User: The target is a bacterial HicB family antitoxin from a type II toxin-antitoxin system: MNFYTVILRKSQEYWVSLCLENGLVGQGNSPEEAIDRLQEAIASMEEIYQSDSDVYSGSISIQELHEFLTIEDQEEKTDVYELRKVYA

The starting design is an 88-residue minibinder: HNVRGVAILALLRITILMGQVKEDPEAQKVLDKLRDKMQRAVILAAKGRPAEEVEKRIRKIAQELRKAAEKFGDRLRRVAEKIEKLLQ

Folding the sequences together gives this model.
């Protein structure tokens, strides 16, 4: 895979990243930290997968993405959102 | 409810909570640990582990969060309640 599709949101001074291809999440004080933590989670998933085929549970559904984007802050001022390519 | 979605949203709620209490270093240490445990639950859900196994991990984290709330205040308790509600 050449890259992952990542949606970032800034909430309460923290950035949270969500990988659309596998549902893993990262967080940090900056977009870069959130992406770094996400990449660590991806590496961890690859390392600890032992007993089954190398299959993750699939891409994020529209419902899952909607919930991620609307939690807690839908009535507040607009959070910052970014869509990025993240190379593994 | 999709257990992967529950884990993702629970991790997001812990991350938001960390931002809300960032002025309390001891609360940060406890929450950082719980966030790491929830990240593990997200990873296991993404790998397709049984829903009951992942739910048990999430429930245990919510219990630990409630216990921490005795020392660090009602914000932690409210987040634990929201996470428990996601498991319904």
């Amino acid at each position: 895979m050449n890259f992952y599709t990542v949606i970032l949101r800034k909430s309460q001074e923290y950035w949270v990243s969500l990988c659309l291809e596998n549902g893993l999440v990262g967080q940090g004080n900056s977009p870069e930290e959130a992406i770094d933590r996400l990449q660590e989670a991806i590496a961890s998933m690859e390392e600890i997968y032992q007993s089954d085929s190398d299959v993750y549970s699939g891409s994020i559904s529209i419902q899952e993405l909607h919930e991620f984007l609307t939690i807690e802050d839908q009535e507040e001022k607009t959070d910052v959102y970014e869509l990025r390519k993240v190379y593994a | 409810h999709n257990v992967r979605g529950v884990a993702i949203l629970a991790l997001l709620r812990i991350t938001i909570l960390m931002g809300q209490v960032k002025e309390d270093p001891e609360a940060q240490k406890v929450l950082d640990k719980l966030r790491d445990k929830m990240q593990r639950a997200v990873i296991l859900a993404a790998k397709g582990r049984p829903a009951e196994e992942v739910e048990k991990r999430i429930r245990k984290i919510a219990q630990e969060l409630r216990k921490a709330a005795e020392k660090f205040g009602d914000r932690l308790r409210r987040v634990a309640e929201k996470i428990e509600k996601l498991l319904q």

Where do they meet?

Advisor: The binder's first two helices lie against target strands bearing Tyr14, Val16 and Val25, and reach helical target residues such as Met45, Glu64 and Phe68. All structures and binding outcomes here are computed predictions, not experimental measurements.

User: Binder Lys82, in helix 4, forms a salt bridge with target Glu72. What does Lys82Ala do to engagement?

Advisor: Engagement is predicted to stay about the same, so the start remains the running best. Alanine has no lasting target contact, which suggests the salt bridge contributes little.

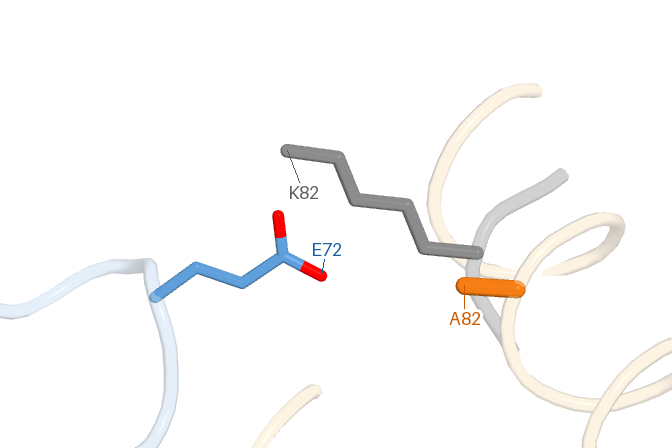
Lys82Ala beside target Glu72, with the old side chain gray, the new one orange and the target's residues blue. Only one of the repeated predictions is pictured each time, with dashes for its possible hydrogen bonds; the discussion ignores those that don't recur across predictions.

User: Binder Ala46, in helix 2, hydrogen bonds through its backbone to target Ser57. How does Ala46Tyr alter recognition?

Advisor: Modelled recognition is essentially unchanged, and alanine stays. Tyrosine rests against target Asn22 and Gly58, but the Ser57 bonds disappear, so gains and losses may cancel.

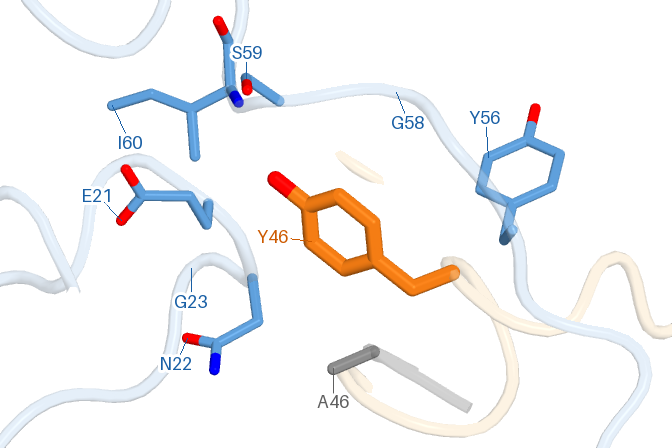
Ala46Tyr near target Asn22, Tyr56 and Gly58.

User: Binder Lys47, in helix 2, lies against target Met45, Ile48 and Tyr49. What is expected of Lys47Gln?

Advisor: Binding is expected to improve, and this mutant becomes the running best. Glutamine keeps only the Tyr49 contact. Taking a long, charged side chain away from a hydrophobic patch probably outweighs the lost packing.

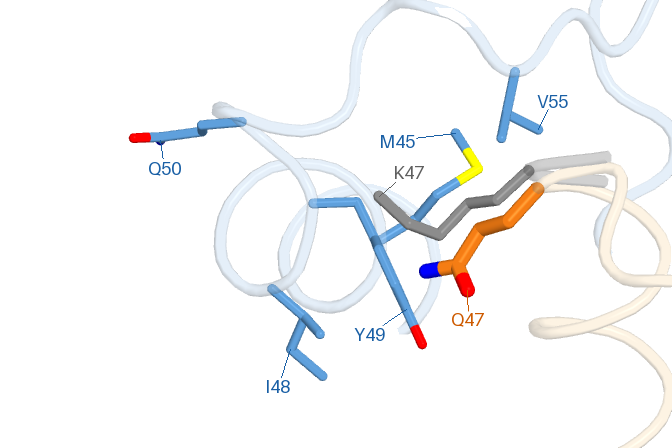
Lys47Gln with target Met45, Ile48 and Tyr49.

User: Binder Arg4, in helix 1, hydrogen bonds to the target backbone at Gly58 and Ser59, touches Ile60 and forms a salt bridge with Glu64. Does binding go down with Arg4Ile?

Advisor: Yes, predicted binding falls sharply, so arginine stays. The mutant cannot be placed reliably on the target, leaving its contacts unknown. Isoleucine's side chain offers neither charge nor hydrogen bonds, so an anchor is probably lost.

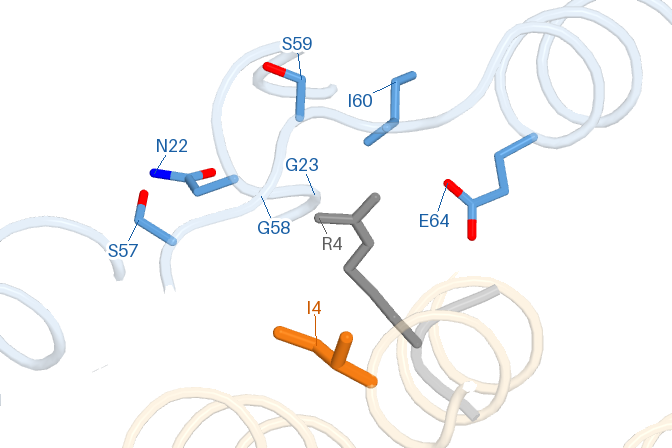
Arg4Ile among target Gly58, Ser59, Ile60 and Glu64.

User: Binder Asn2, in the opening loop, only grazes target Glu64 in the running best. How should I understand the effect of Asn2Lys?

Advisor: Predicted recognition suffers, and asparagine is kept. Lysine finds no stable partner despite the nearby glutamate. The contacts do not explain the decline.

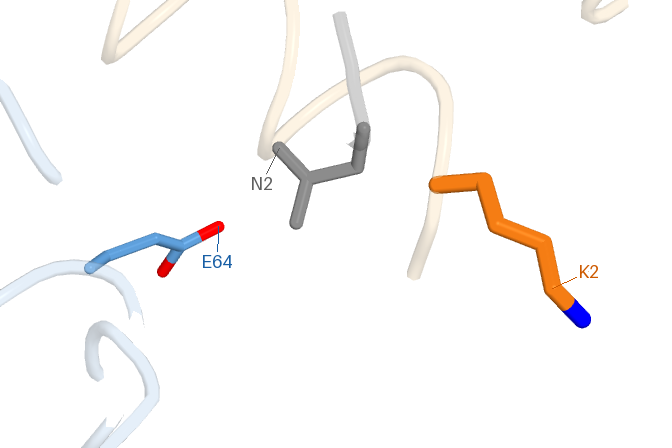
Asn2Lys near target Glu64.

User: Binder Gln20, in helix 1, rests on target Gln12. Would Gln20Asn be a stronger or weaker candidate?

Advisor: Weaker, by the prediction, so it is set aside. Asparagine, one carbon shorter, hardly reaches target Gln12, and several other contacts rearrange. The lost reach may be responsible.

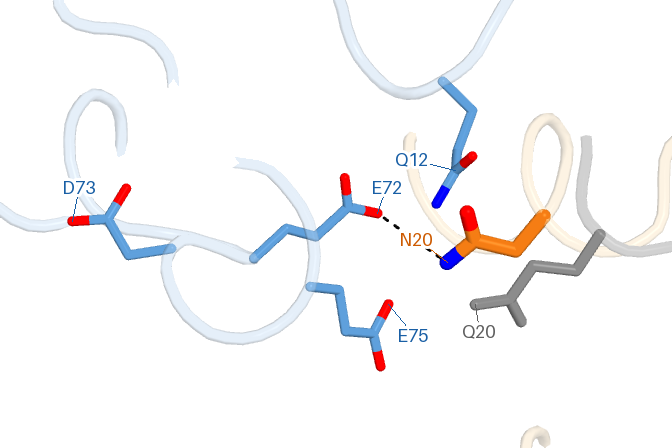
Gln20Asn with target Gln12, Glu72, Asp73 and Glu75.

User: Binder Leu12, in helix 1, nestles among target Val16, Phe68 and Ile71. What follows for engagement from Leu12Tyr?

Advisor: Weaker engagement is predicted, and leucine stays. Tyrosine meets the same residues, but the binder shifts, and its Thr15 loses contact with target Tyr14. This hydrophobic cluster may fit a larger, hydroxyl-bearing ring poorly.

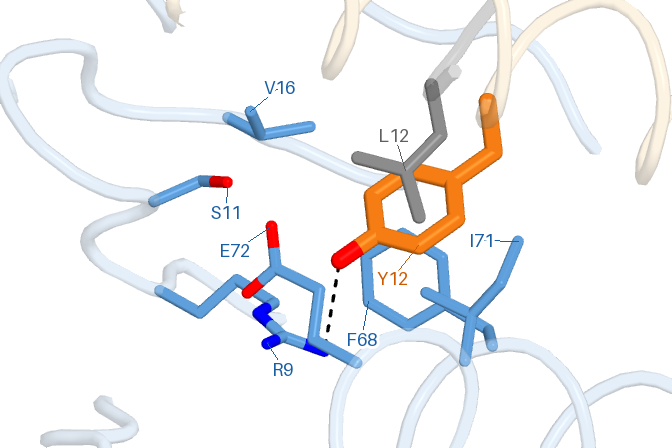
Leu12Tyr among target Val16, Phe68 and Ile71.

User: Binder Arg4 still engages target Gly58, Ser59, Ile60 and Glu64. How does Arg4Leu alter recognition?

Advisor: Modelled recognition worsens, so arginine is retained. Leucine merely leans on target Gly58, the binder shifts, and its Leu12 parts from target Val16 and Ile71. As with isoleucine, a hydrophobic side chain seems unable to replace arginine's polar network.

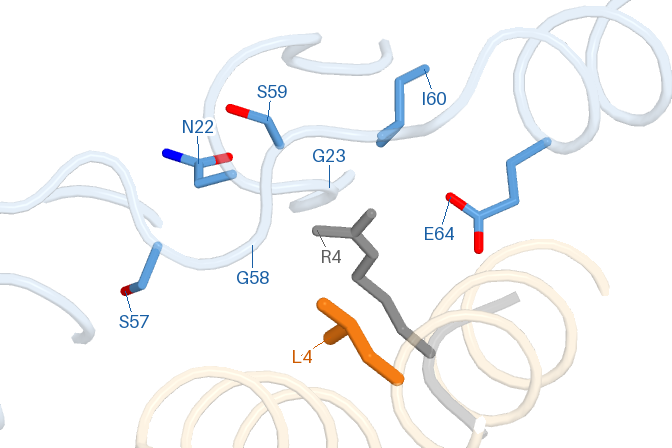
Arg4Leu with target Gly58, Ser59, Ile60 and Glu64.

User: Binder Gln47 touches target Tyr49. How should Gln47Ala compare with the running best?

Advisor: Binding is expected to improve greatly, making this the new running best. Alanine sits against target Ile48, and binder Ile43 gains contact with target Ser44. The progression from lysine through glutamine to alanine suggests that a small, nonpolar residue lets helix 2 settle against the target helix.

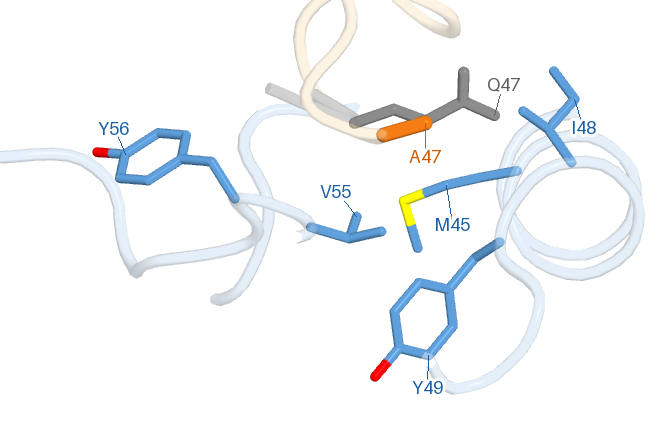
Gln47Ala beside target Met45, Ile48 and Tyr49.

User: Binder Leu44, in helix 2, just brushes target Ile48. Does binding drop with Leu44Phe?

Advisor: Yes, computed binding drops, and leucine stays. Phenylalanine makes fuller contact with target Ile48, so the contacts alone do not account for the loss. Its bulk might hinder the seating of helix 2.

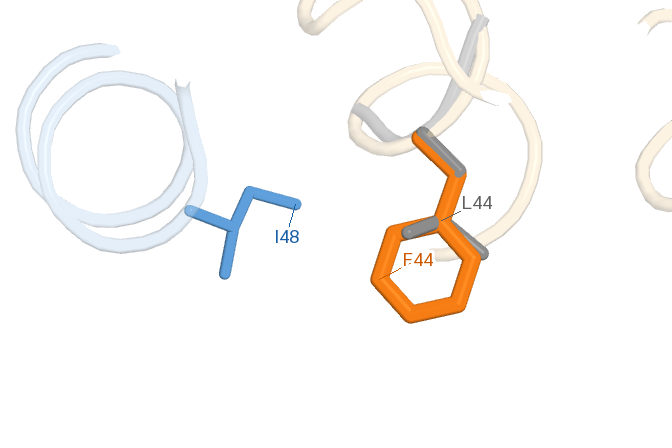
Leu44Phe next to target Ile48.

User: Binder Gln20 now touches target Gln12 and hydrogen bonds to target Asp73. What effect does Gln20Phe have on recognition?

Advisor: Recognition suffers in the prediction, so glutamine remains. The ring lies against target Gln12, Asp73 and Glu75 but cannot supply the hydrogen bond. Taken with asparagine's result, this suggests the polar, acidic patch prefers a partner with both reach and polarity.

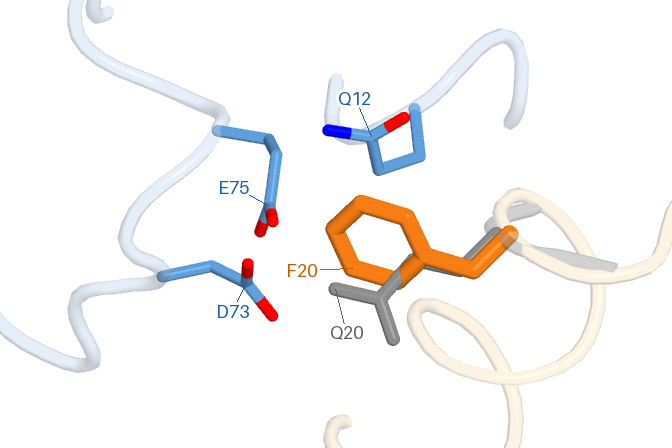
Gln20Phe among target Gln12, Asp73 and Glu75.

User: Binder Arg13, in helix 1, leans on target Ile71. Is Arg13Tyr a stronger or weaker candidate?

Advisor: Neither; it is predicted to be about equivalent and is not carried forward. Tyrosine also meets target Ile71, so its ring and arginine's carbon chain may serve equally well.

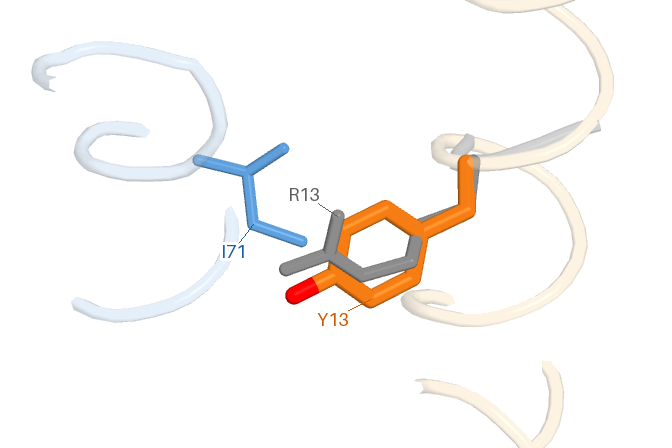
Arg13Tyr beside target Ile71.

User: Binder Leu11, in helix 1, contacts target Val25. What is the consequence of Leu11Phe for engagement?

Advisor: Much stronger engagement is predicted, and this mutant becomes the running best. Phenylalanine spans target Val16, Val25, Gly26 and Gln27. Binder Arg4 also gains a hydrogen bond to the backbone of target Asn22, and binder Ile8 reaches target Phe68. Because glycine has no side chain, target Gly26 probably leaves room on the strand that a flat ring fills well.

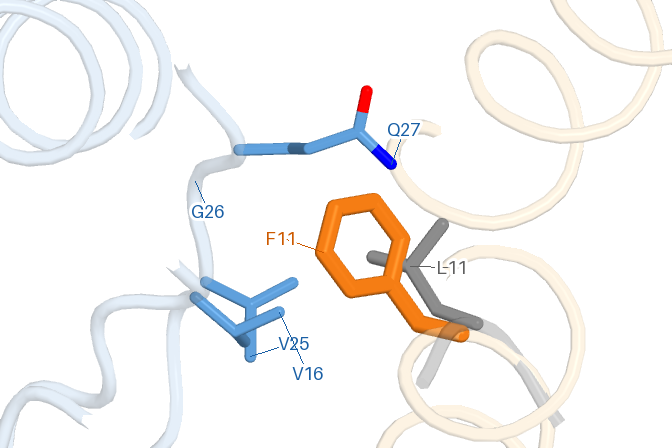
Leu11Phe with target Val16, Val25, Gly26 and Gln27.

User: Binder Lys22, in the loop after helix 1, touches target Glu13. How does Lys22Arg change recognition?

Advisor: Modelled recognition is about the same, so lysine stays. Arginine adds a salt bridge with target Glu13 and a hydrogen bond to target Gln12, but competition from water may leave little net benefit.

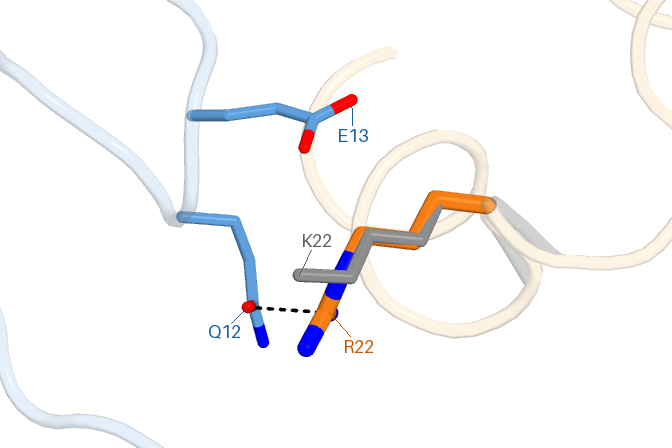
Lys22Arg near target Gln12 and Glu13.

User: Binder Gln28, in helix 2, hydrogen bonds to target Tyr14. What is the expected outcome of Gln28Leu?

Advisor: Expected binding is comparable to the running best, which keeps glutamine. Leucine only skims target Tyr14, suggesting that the hydrogen bond is dispensable.

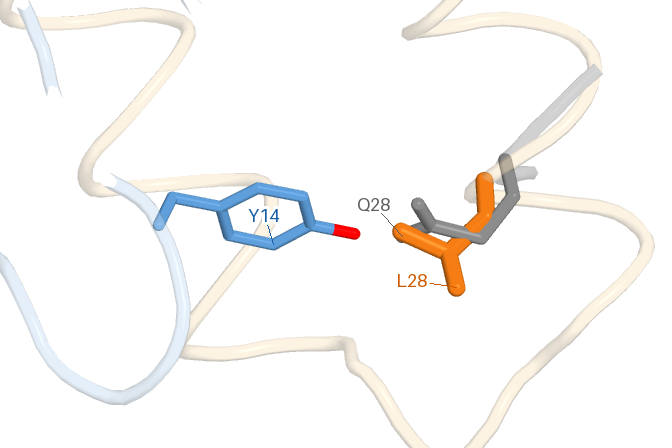
Gln28Leu beside target Tyr14.

User: Binder Arg49, in the loop after helix 2, scarcely reaches target Ile48. Does binding go down with Arg49Lys?

Advisor: No, predicted binding stays level, and arginine is kept. Lysine has the same charge and the same marginal contact, which probably explains why little changes.

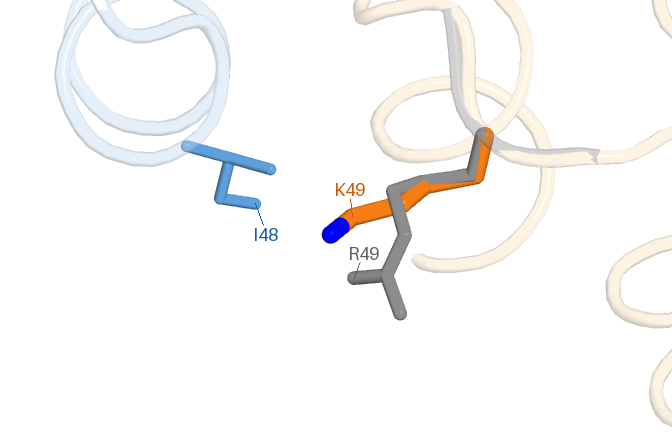
Arg49Lys near target Ile48.

User: Which design comes out best overall?

Advisor: The one carrying Leu11Phe + Lys47Ala relative to the start: HNVRGVAILAFLRITILMGQVKEDPEAQKVLDKLRDKMQRAVILAAAGRPAEEVEKRIRKIAQELRKAAEKFGDRLRRVAEKIEKLLQ

It is predicted to bind far better than the starting design, and its interface is modelled with confidence.

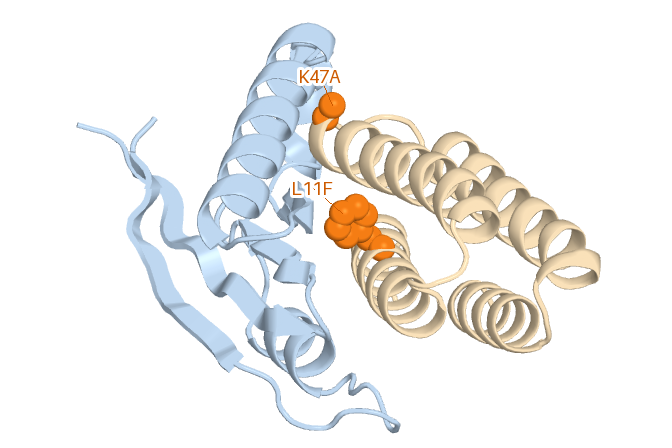
The whole final complex, with the target pale blue, the binder pale orange and the side chains of Leu11Phe + Lys47Ala as orange spheres.

User: What does this target want from a binder?

Advisor: The predictions favor a hydrophobic face on helix 1, with binder Phe11 over the target strands around Val25 and Gly26, and binder Leu12 against target Val16, Phe68 and Ile71. Binder Ile8, Val42 and Ile43 add packing, though no mutant tests them. Polar residues flank that face: binder Arg4 pairs with target Glu64 and bonds to nearby backbone, while binder Gln20 reaches target Asp73. On helix 2, position 47 does best as a small, nonpolar alanine facing target Ile48.

The predictions disfavor hydrophobic replacements for binder Arg4, bulky rings at positions 12 and 44, a shorter or aromatic residue at 20, and lysine at 2 or 47. The substitutions tried at binder positions 13, 22, 28, 46, 49 and 82 make little difference, even when a salt bridge is gained or lost. With the Arg4 anchor in place, the predicted gains come from matching side chains to the shape of the target's hydrophobic surfaces.